Side-chain substitutions in an antibody Fv modelled against an RCK C-terminal domain

The target is an RCK C-terminal domain-containing protein from Cyanophyceae, or one domain of it: MLGRSLADLARDPRFPQGTLIIGYQAHPHEDLIIPNGSTILEQGSTILAVTKPHLVRQLIDFFTWQYPTA

The starting antibody Fv is: VH: QVQLQESGPGLVAPSQSLSITCTVSGFSLSKYVLNWVRQPPGKGLEWLGMIFPLGTTEYNSALKSRLSISKDNSKSQVFLKMNSLHTDDTARYYCARSDNQPILYWGQGTTLTVSS VL: DIVLTQSPASLSASVGETVTITCRASGNIYNYLAWYQQKQGKSPQLLVYYANKLADGVPSRFSGSGSGTQYSLKINSLQPEDFGSYYCQHFYSPPLTFGGGTKLEIK

Predicted complex (target, then binder):
């Protein structure tokens, strides 16, 4: 699956407003970076996010749809 | 074996409400997206909405004000509710499971007739 | 919302012919497109997903192609069991709309 940029994902109406993606790690052996709007979020990567407790389920469901696993 | 089976009232009067139940077996509702799709007699497929593993829902934009999708994971049941029925809501209603986004498993569907 | 426009709405063809059905999206859907076959009185069945991948058990005479906003389903050497209705659906972003359908009839 080709990834989407952070800016593109943030414009998706289903992305929970009030959520910040503050870290991104493409592979387990790489450094965690601070992403920007042009950062491509690939399947199998790790993200670090801050959001409100009541939005956590929506955020997980959003990313599960974008990056489905077997 | 993955199975989905819809059950509903069959015949309902206009302005009343519809409640259809999808009972699933062979998989957990906590792990898969479930869709509702309808098909009026002799016409095409219309996506109604879906419910995600953790309970997030999405709806057909034109029908959103009349639709509610919910589920009970412990009973392996997904529910479709539709208010303010019209004769145009006469259709076969399917529940269906997505696998990595495309729909792979469909129930047989249940027919709803909306008539005076 | 992404609208899918399927054409033709109906098609008559003979056994052994090759037919092509098209699906046009109102915006880029990035190959997040499926094709379904529905025989009269039955539930739909998945034929193609991600624009060009054949679902398990689907005969190789079926193929999907396209990108961006234009997608096609091709059926080579039609068989009697291929007659029925065909639908495209996108799964790029909700609502996951279907095309209007194509009814394929024997000539």
């Amino acid at each position: 699956m080709l990834g989407r940029s952070l800016a593109d994902l943030a414009r998706d109406p289903r992305f929970p407003q009030g959520t910040l993606i503050i870290g991104y790690q493409a592979h387990p052996h790489e450094d965690l970076i601070i992403p920007n709007g042009s950062t491509i979020l690939e399947q199998g990567s790790t993200i670090l996010a801050v959001t409100k407790p009541h939005l956590v389920r929506q955020l997980i469901d959003f990313f599960t749809w974008q990056y489905p696993t077997a | 074996q993955v199975q989905l089976q819809e059950s509903g009232p069959g015949l309902v009067a206009p302005s009343q409400s519809l409640s259809i139940t999808c009972t699933v077996s062979g998989f957990s509702l906590s792990k898969y997206v479930l869709n509702w799709v309808r098909q009026p007699p002799g016409k095409g497929l219309e996506w109604l909405g879906m419910i995600f593993p953790l309970g997030t829902t999405e709806y057909n934009s034109a029908l959103k004000s009349r639709l509610s999708i919910s589920k009970d994971n412990s009973k392996s049941q997904v529910f479709l509710k539709m208010n303010s029925l019209h004769t145009d809501d006469t259709a076969r209603y399917y529940c269906a499971r997505s696998d990595n986004q495309p729909i792979l498993y469909w129930g047989q569907g249940t027919t709803l007739t909306v008539s005076s | 919302d992404i609208v899918l426009t399927q054409s033709p709405a109906s098609l008559s063809a003979s056994v052994g012919e090759t037919v092509t059905i098209t699906c046009r999206a109102s915006g880029n859907i990035y190959n997040y497109l499926a094709w379904y076959q529905q025989k009269q009185g039955k539930s739909p069945q998945l034929l193609v997903y991600y624009a060009n991948k054949l679902a398990d058990g689907v005969p190789s005479r079926f193929s999907g192609s396209g990108s961006g906003t234009q997608y096609s389903l091709k059926i080579n050497s039609l068989q009697p069991e291929d007659f029925g209705s065909y639908y495209c659906q996108h799964f790029y972003s909700p609502p996951l709309t279907f095309g209007g359908g194509t009814k394929l009839e024997i000539k």

Numbering is sequential along each chain rather than by an antibody scheme. Every structure and binding effect here is computed, and none is measured.

The site centres on a target helix carrying Arg57, Ile60, Asp61 and Trp65. Heavy-chain CDR-H2 lies against the first three, hydrogen bonding to Asp61, while both antibody chains surround Trp65. Nearby, CDR-H3 meets target Pro68, light-chain tyrosines meet target Met1 and Arg4, and both chains reach target Arg14. Each mutant is compared with the parent sequence, meaning the best design so far.

Mutant 1. Heavy-chain p.Asn100Arg replaces a CDR-H3 residue that rests on target Pro68. The expectation is that binding stays about the same, so the parent sequence is kept. Arginine still lies on Pro68, and a shifted pose brings heavy-chain Ser98 to target Trp65 and light-chain Tyr32 to target Arg4. The longer side chain apparently finds little extra to hold in this pose.

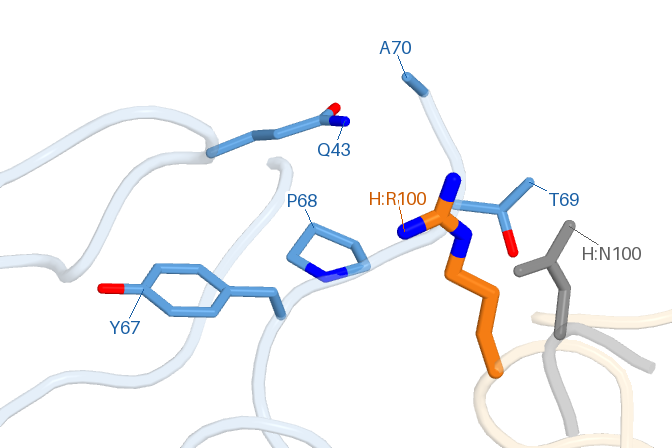
Heavy-chain p.Asn100Arg near target Pro68, Thr69 and Ala70, with the old side chain gray, the new one orange and target residues blue. Throughout, dashed lines are the polar contacts of just the one model drawn; the text counts only contacts that most of the models share.

Mutant 2. Heavy-chain p.Asn100Arg, beside target Pro68, is paired with light-chain p.Leu96Val, where the CDR-L3 leucine packs against target Trp65. With both, the antibody is predicted to bind about equally well, and neither is kept. The pose moves, and arginine adds a hydrogen bond to target Gln43. Valine only grazes Trp65, however, and light-chain Tyr32 leaves target Met1, so gains and losses may cancel.

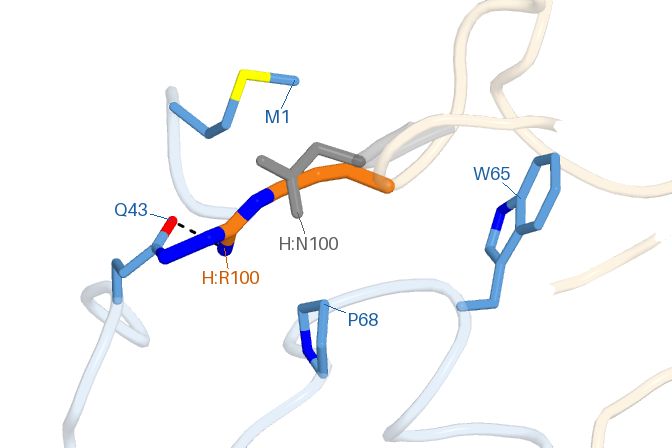
Heavy-chain p.Asn100Arg with target Gln43, Trp65 and Pro68, the old binder laid onto the new pose.

Mutant 3. Heavy-chain p.Val33Leu enlarges a CDR-H1 contact with target Trp65, and light-chain p.Tyr50Leu removes a CDR-L2 ring from target Met1. The modelled grip is about as tight as before, and the parent sequence stays. The mutant cannot be placed reliably on the target, so contacts offer no explanation.

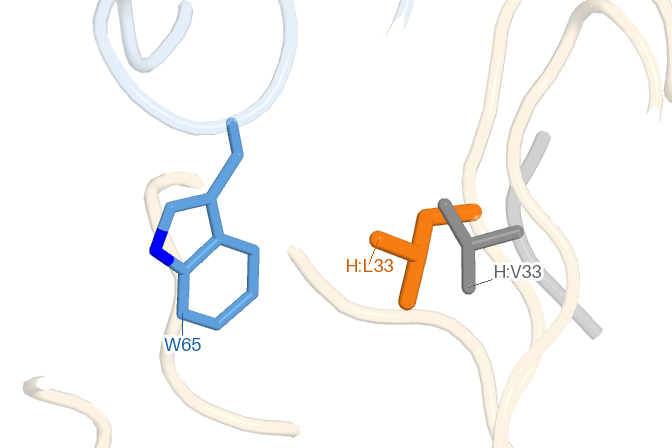
Heavy-chain p.Val33Leu beside target Trp65.

Mutant 4. Light-chain p.Ser93Thr adds a methyl group to a CDR-L3 residue that brushes target Arg14. The predicted consequence for complex formation is negligible, and the substitution is dropped. Threonine brushes target Asp12 instead, and trading one marginal contact for another plausibly matters little.

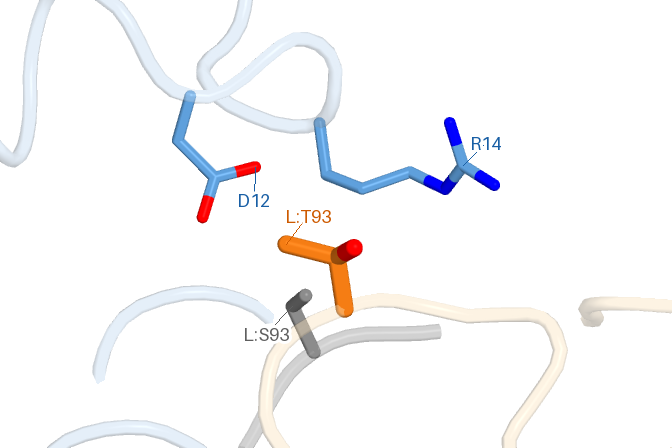
Light-chain p.Ser93Thr near target Asp12 and Arg14.

Mutant 5. Heavy-chain p.Leu54Asp is combined with light-chain p.Tyr50Leu. The CDR-H2 leucine packs against target Arg57, Ile60 and Asp61, with its backbone hydrogen bonded to Asp61, while the tyrosine touches target Met1. The computation predicts weaker binding, and the parent sequence stands. No dependable pose emerges. Since p.Tyr50Leu also appears in the neutral mutant 3, suspicion falls on the aspartate, which would put a negative charge beside Asp61 and remove nonpolar cover from Ile60.

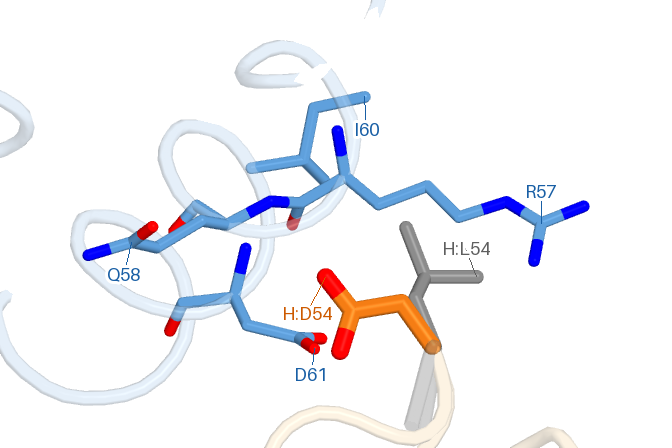
Heavy-chain p.Leu54Asp laid onto the earlier pose, with target Arg57, Ile60 and Asp61.

Mutant 6. Heavy-chain p.Glu58Arg reverses the charge of a CDR-H2 residue lying against target Arg14. In predicted binding the mutant is essentially unchanged, and it is set aside. Arginine finds no lasting partner. The pose shifts so that heavy-chain Leu54 loses its contacts with target Asp61 and, along with heavy-chain Thr56, hydrogen bonds to target Arg57. This rearrangement may offset the lost Arg14 contact.

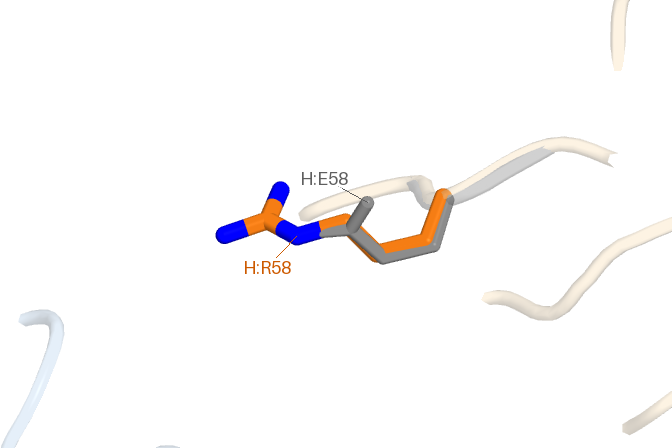
Heavy-chain p.Glu58Arg, with the old binder laid onto the new pose and no target residue close enough to draw.

Mutant 7. Heavy-chain p.Gln101Arg accompanies light-chain p.Leu96Val. Both original residues pack against target Trp65, and the CDR-H3 glutamine also hydrogen bonds to its backbone. The expectation is stronger binding, and this mutant becomes the parent sequence. The new residues preserve those contacts. Trp65 loses heavy-chain Val33 but gains packing from light-chain Pro94 and a hydrogen bond from the backbone of light-chain Tyr92. The pair may seat the tryptophan better against CDR-L3, although neither substitution is tested alone.

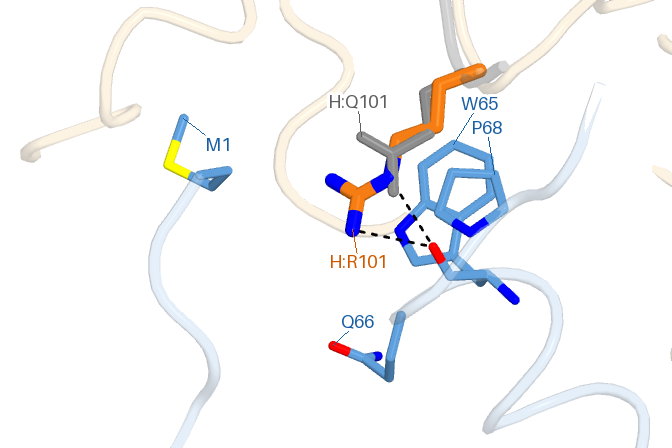
Heavy-chain p.Gln101Arg with target Met1, Trp65, Gln66 and Pro68.

Mutant 8. Heavy-chain p.Asn100His and p.Arg101Asn alter neighbours in CDR-H3. In the parent sequence, the asparagine touches target Pro68 and hydrogen bonds to the backbone of target Ala70, while the arginine holds target Trp65. With both substitutions the antibody is predicted to bind worse, so they are discarded. Histidine spreads over target Pro68, Thr69 and Ala70, bonding to the Thr69 backbone, and the new asparagine keeps both interactions with Trp65. These contacts do not explain the decline.

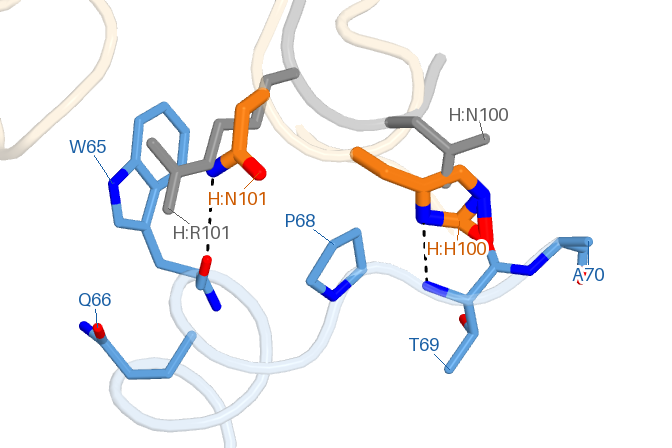
Heavy-chain p.Asn100His and p.Arg101Asn with target Trp65, Pro68, Thr69 and Ala70.

Mutant 9. Light-chain p.Tyr32Leu and p.Tyr50Phe change the CDR-L1 and CDR-L2 tyrosines that pack against target Met1. The modelled grip is looser than before, and the parent sequence is retained. Phenylalanine maintains its contact, whereas leucine scarcely reaches Met1. Methionine packs well against aromatic rings, so losing one is a plausible cause, though the missing hydroxyl at light-chain position 50 could contribute.

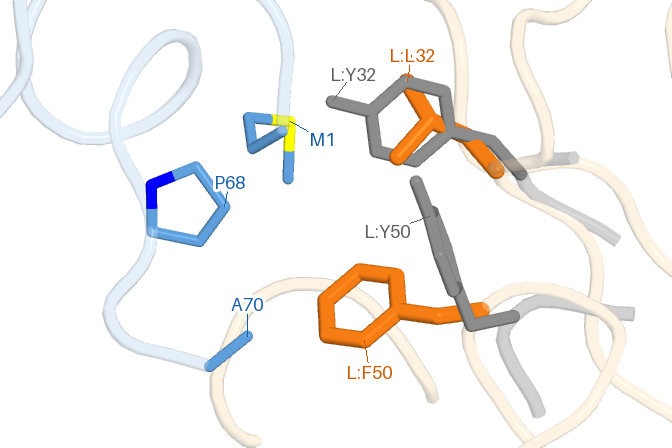
Light-chain p.Tyr32Leu and p.Tyr50Phe with target Met1, Pro68 and Ala70.

Mutant 10. Heavy-chain p.Asn100Arg is made in the present parent sequence, where asparagine touches target Pro68 and bonds to the backbone of target Ala70. The predicted consequence for complex formation is a large gain, and this mutant becomes the parent sequence. Arginine lies along target Pro68, Thr69 and Ala70, with a hydrogen bond between its backbone and that of Ala70. Heavy-chain Tyr32 now meets Ala70 too. The same substitution is neutral in mutants 1 and 2, both lacking heavy-chain Arg101, so its reach probably pays only once the surrounding residues position it along the target's tail.

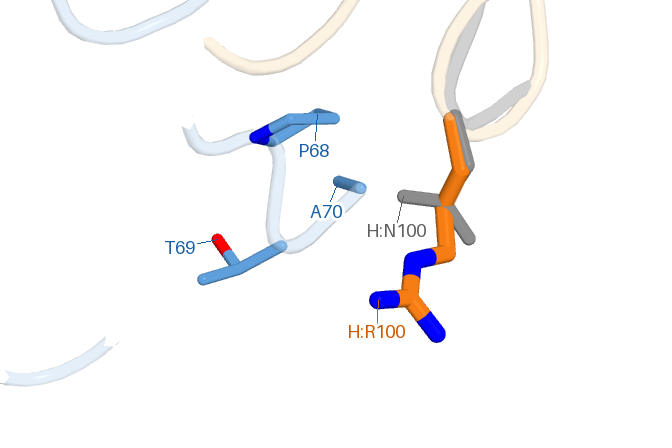
Heavy-chain p.Asn100Arg with target Pro68, Thr69 and Ala70.

Mutant 11. Heavy-chain p.Asp99Trp and p.Arg101Phe put aromatic rings into CDR-H3. The aspartate just reaches target Ala70, while the arginine packs against target Met1 and Trp65 and bonds to the Trp65 backbone. The computation predicts much weaker binding, and neither is kept. The pose is uncertain, so any reason is tentative. Phenylalanine cannot donate a side-chain hydrogen bond, and tryptophan may crowd the loop.

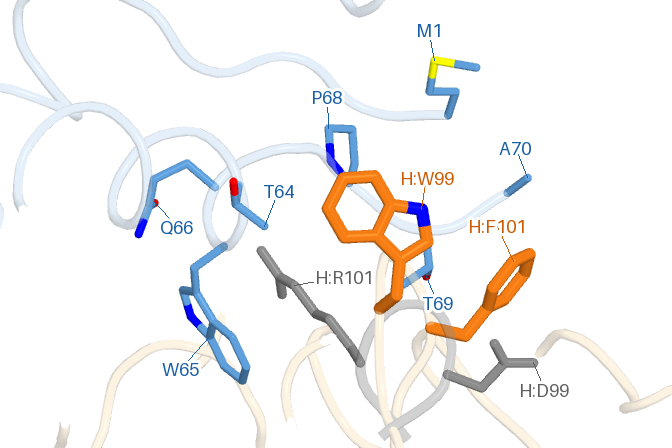
Heavy-chain p.Asp99Trp and p.Arg101Phe with target Met1, Trp65, Pro68 and Ala70.

Mutant 12. Heavy-chain p.Arg100Asn shortens the residue covering target Pro68 to Ala70, and light-chain p.Ser93Gln lengthens one that grazes target Arg14 and Trp65. In predicted binding the mutant is impaired, so the parent sequence remains. Glutamine gains hydrogen bonds to target Arg14 and Gln66. Asparagine bonds to the target Thr69 backbone but packs only against Pro68, and heavy-chain Tyr32 loses Ala70. In light of mutant 10, reduced cover of the tail probably outweighs the new bonds.

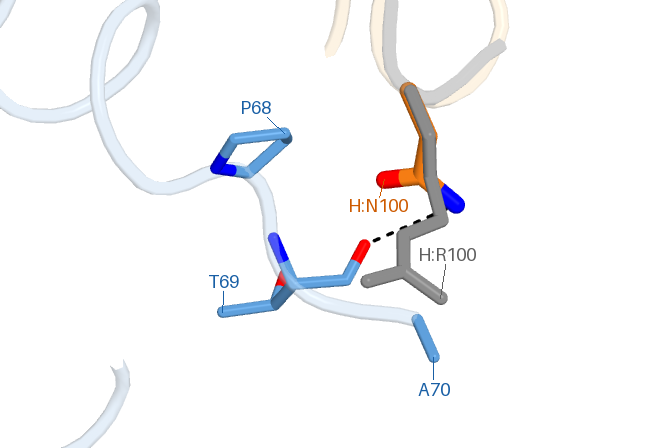
Heavy-chain p.Arg100Asn with target Pro68, Thr69 and Ala70.

Mutant 13. Heavy-chain p.Glu58Asp shortens the acidic side chain lying against target Arg14. The expectation is little change in binding, and the substitution is not adopted. Aspartate makes only glancing contact with Arg14. As in mutant 6, the glutamate's packing seems to contribute little.

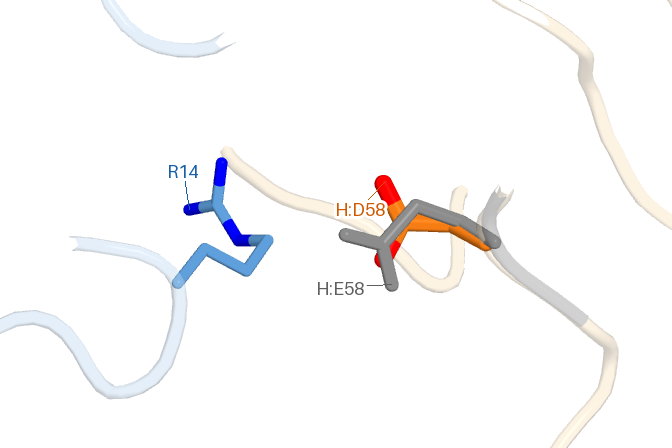
Heavy-chain p.Glu58Asp beside target Arg14.

Mutant 14. Heavy-chain p.Leu54Phe and p.Asp99Gly come with light-chain p.Pro94Leu. The original leucine covers target Arg57, Ile60 and Asp61, the aspartate grazes target Ala70, and the proline touches target Arg14 and Trp65. With all three, the antibody is predicted to bind far worse, and the parent sequence is kept. The new phenylalanine and leucine retain their predecessors' contacts, and heavy-chain Glu58 even forms a salt bridge with Arg14. However, glycine has no stable contact, heavy-chain Tyr32 leaves Ala70, and the backbone bonds from heavy-chain Arg100 to Ala70 and light-chain Tyr92 to Trp65 disappear. Glycine may loosen CDR-H3, but the three effects cannot be separated.

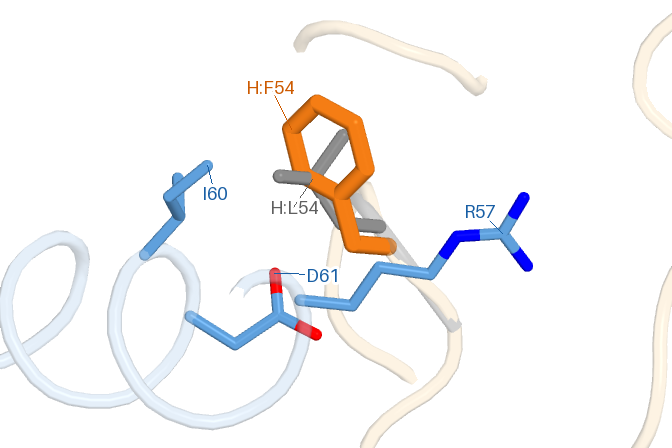
Heavy-chain p.Leu54Phe with target Arg57, Ile60 and Asp61.

Mutant 15. Heavy-chain p.Glu58Asp joins light-chain p.Ser93Asp and p.Pro94Ile. The glutamate lies against target Arg14, while the serine grazes, and the proline packs against, both Arg14 and target Trp65. The modelled grip is tighter than before, and this mutant becomes the parent sequence. Heavy-chain Asp58 forms a salt bridge with Arg14, isoleucine packs against Arg14 and Trp65, and light-chain Asp93 only skims Trp65. Heavy-chain Phe52 gains target Thr64 and light-chain Tyr30 gains target Leu2, although the light-chain Tyr92 bond to Trp65 is lost. Because p.Glu58Asp alone is neutral, the light-chain substitutions probably contribute, perhaps by positioning Arg14 for the salt bridge.

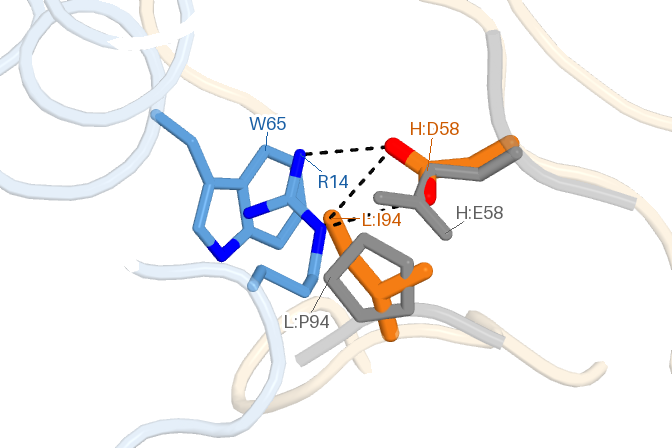
Light-chain p.Pro94Ile and heavy-chain p.Glu58Asp with target Arg14 and Trp65.

The best design overall is mutant 15, which has a confidently modelled interface and is predicted to bind far better than the starting antibody. It carries heavy-chain p.Glu58Asp, p.Asn100Arg and p.Gln101Arg, with light-chain p.Ser93Asp, p.Pro94Ile and p.Leu96Val.

Its sequence is: VH: QVQLQESGPGLVAPSQSLSITCTVSGFSLSKYVLNWVRQPPGKGLEWLGMIFPLGTTDYNSALKSRLSISKDNSKSQVFLKMNSLHTDDTARYYCARSDRRPILYWGQGTTLTVSS VL: DIVLTQSPASLSASVGETVTITCRASGNIYNYLAWYQQKQGKSPQLLVYYANKLADGVPSRFSGSGSGTQYSLKINSLQPEDFGSYYCQHFYDIPVTFGGGTKLEIK

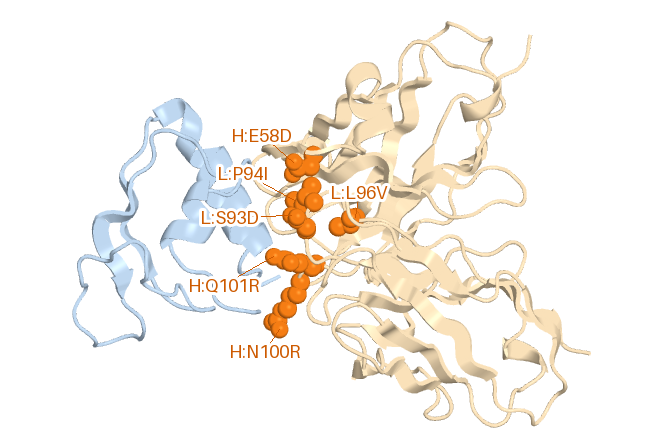
The whole final complex, with the target pale blue, the binder pale orange and side chains that differ from the start shown as orange spheres.

For this target, the predictions favor enclosing Trp65 with nonpolar side chains, here heavy-chain Met50 and Phe52 and light-chain Ile94 and Val96, while heavy-chain Arg101 packs against it and hydrogen bonds to its backbone. In that setting, they favor a long arginine at heavy-chain position 100 to cover target Pro68 to Ala70. On the helix, the preferred design keeps heavy-chain Leu54 against target Ile60 and the CDR-H2 hydrogen bonds to target Asp61. Target Met1 appears to suit light-chain tyrosines at positions 32 and 50, and target Arg14 suits heavy-chain Asp58 when the neighbouring CDR-L3 residues change with it.

The warnings all come from combined substitutions and are therefore less certain. The predictions disfavor a negative charge at heavy-chain position 54, tryptophan or glycine at heavy-chain position 99, shortening either CDR-H3 arginine or making heavy-chain position 101 aromatic, and removing an aromatic ring from beside target Met1.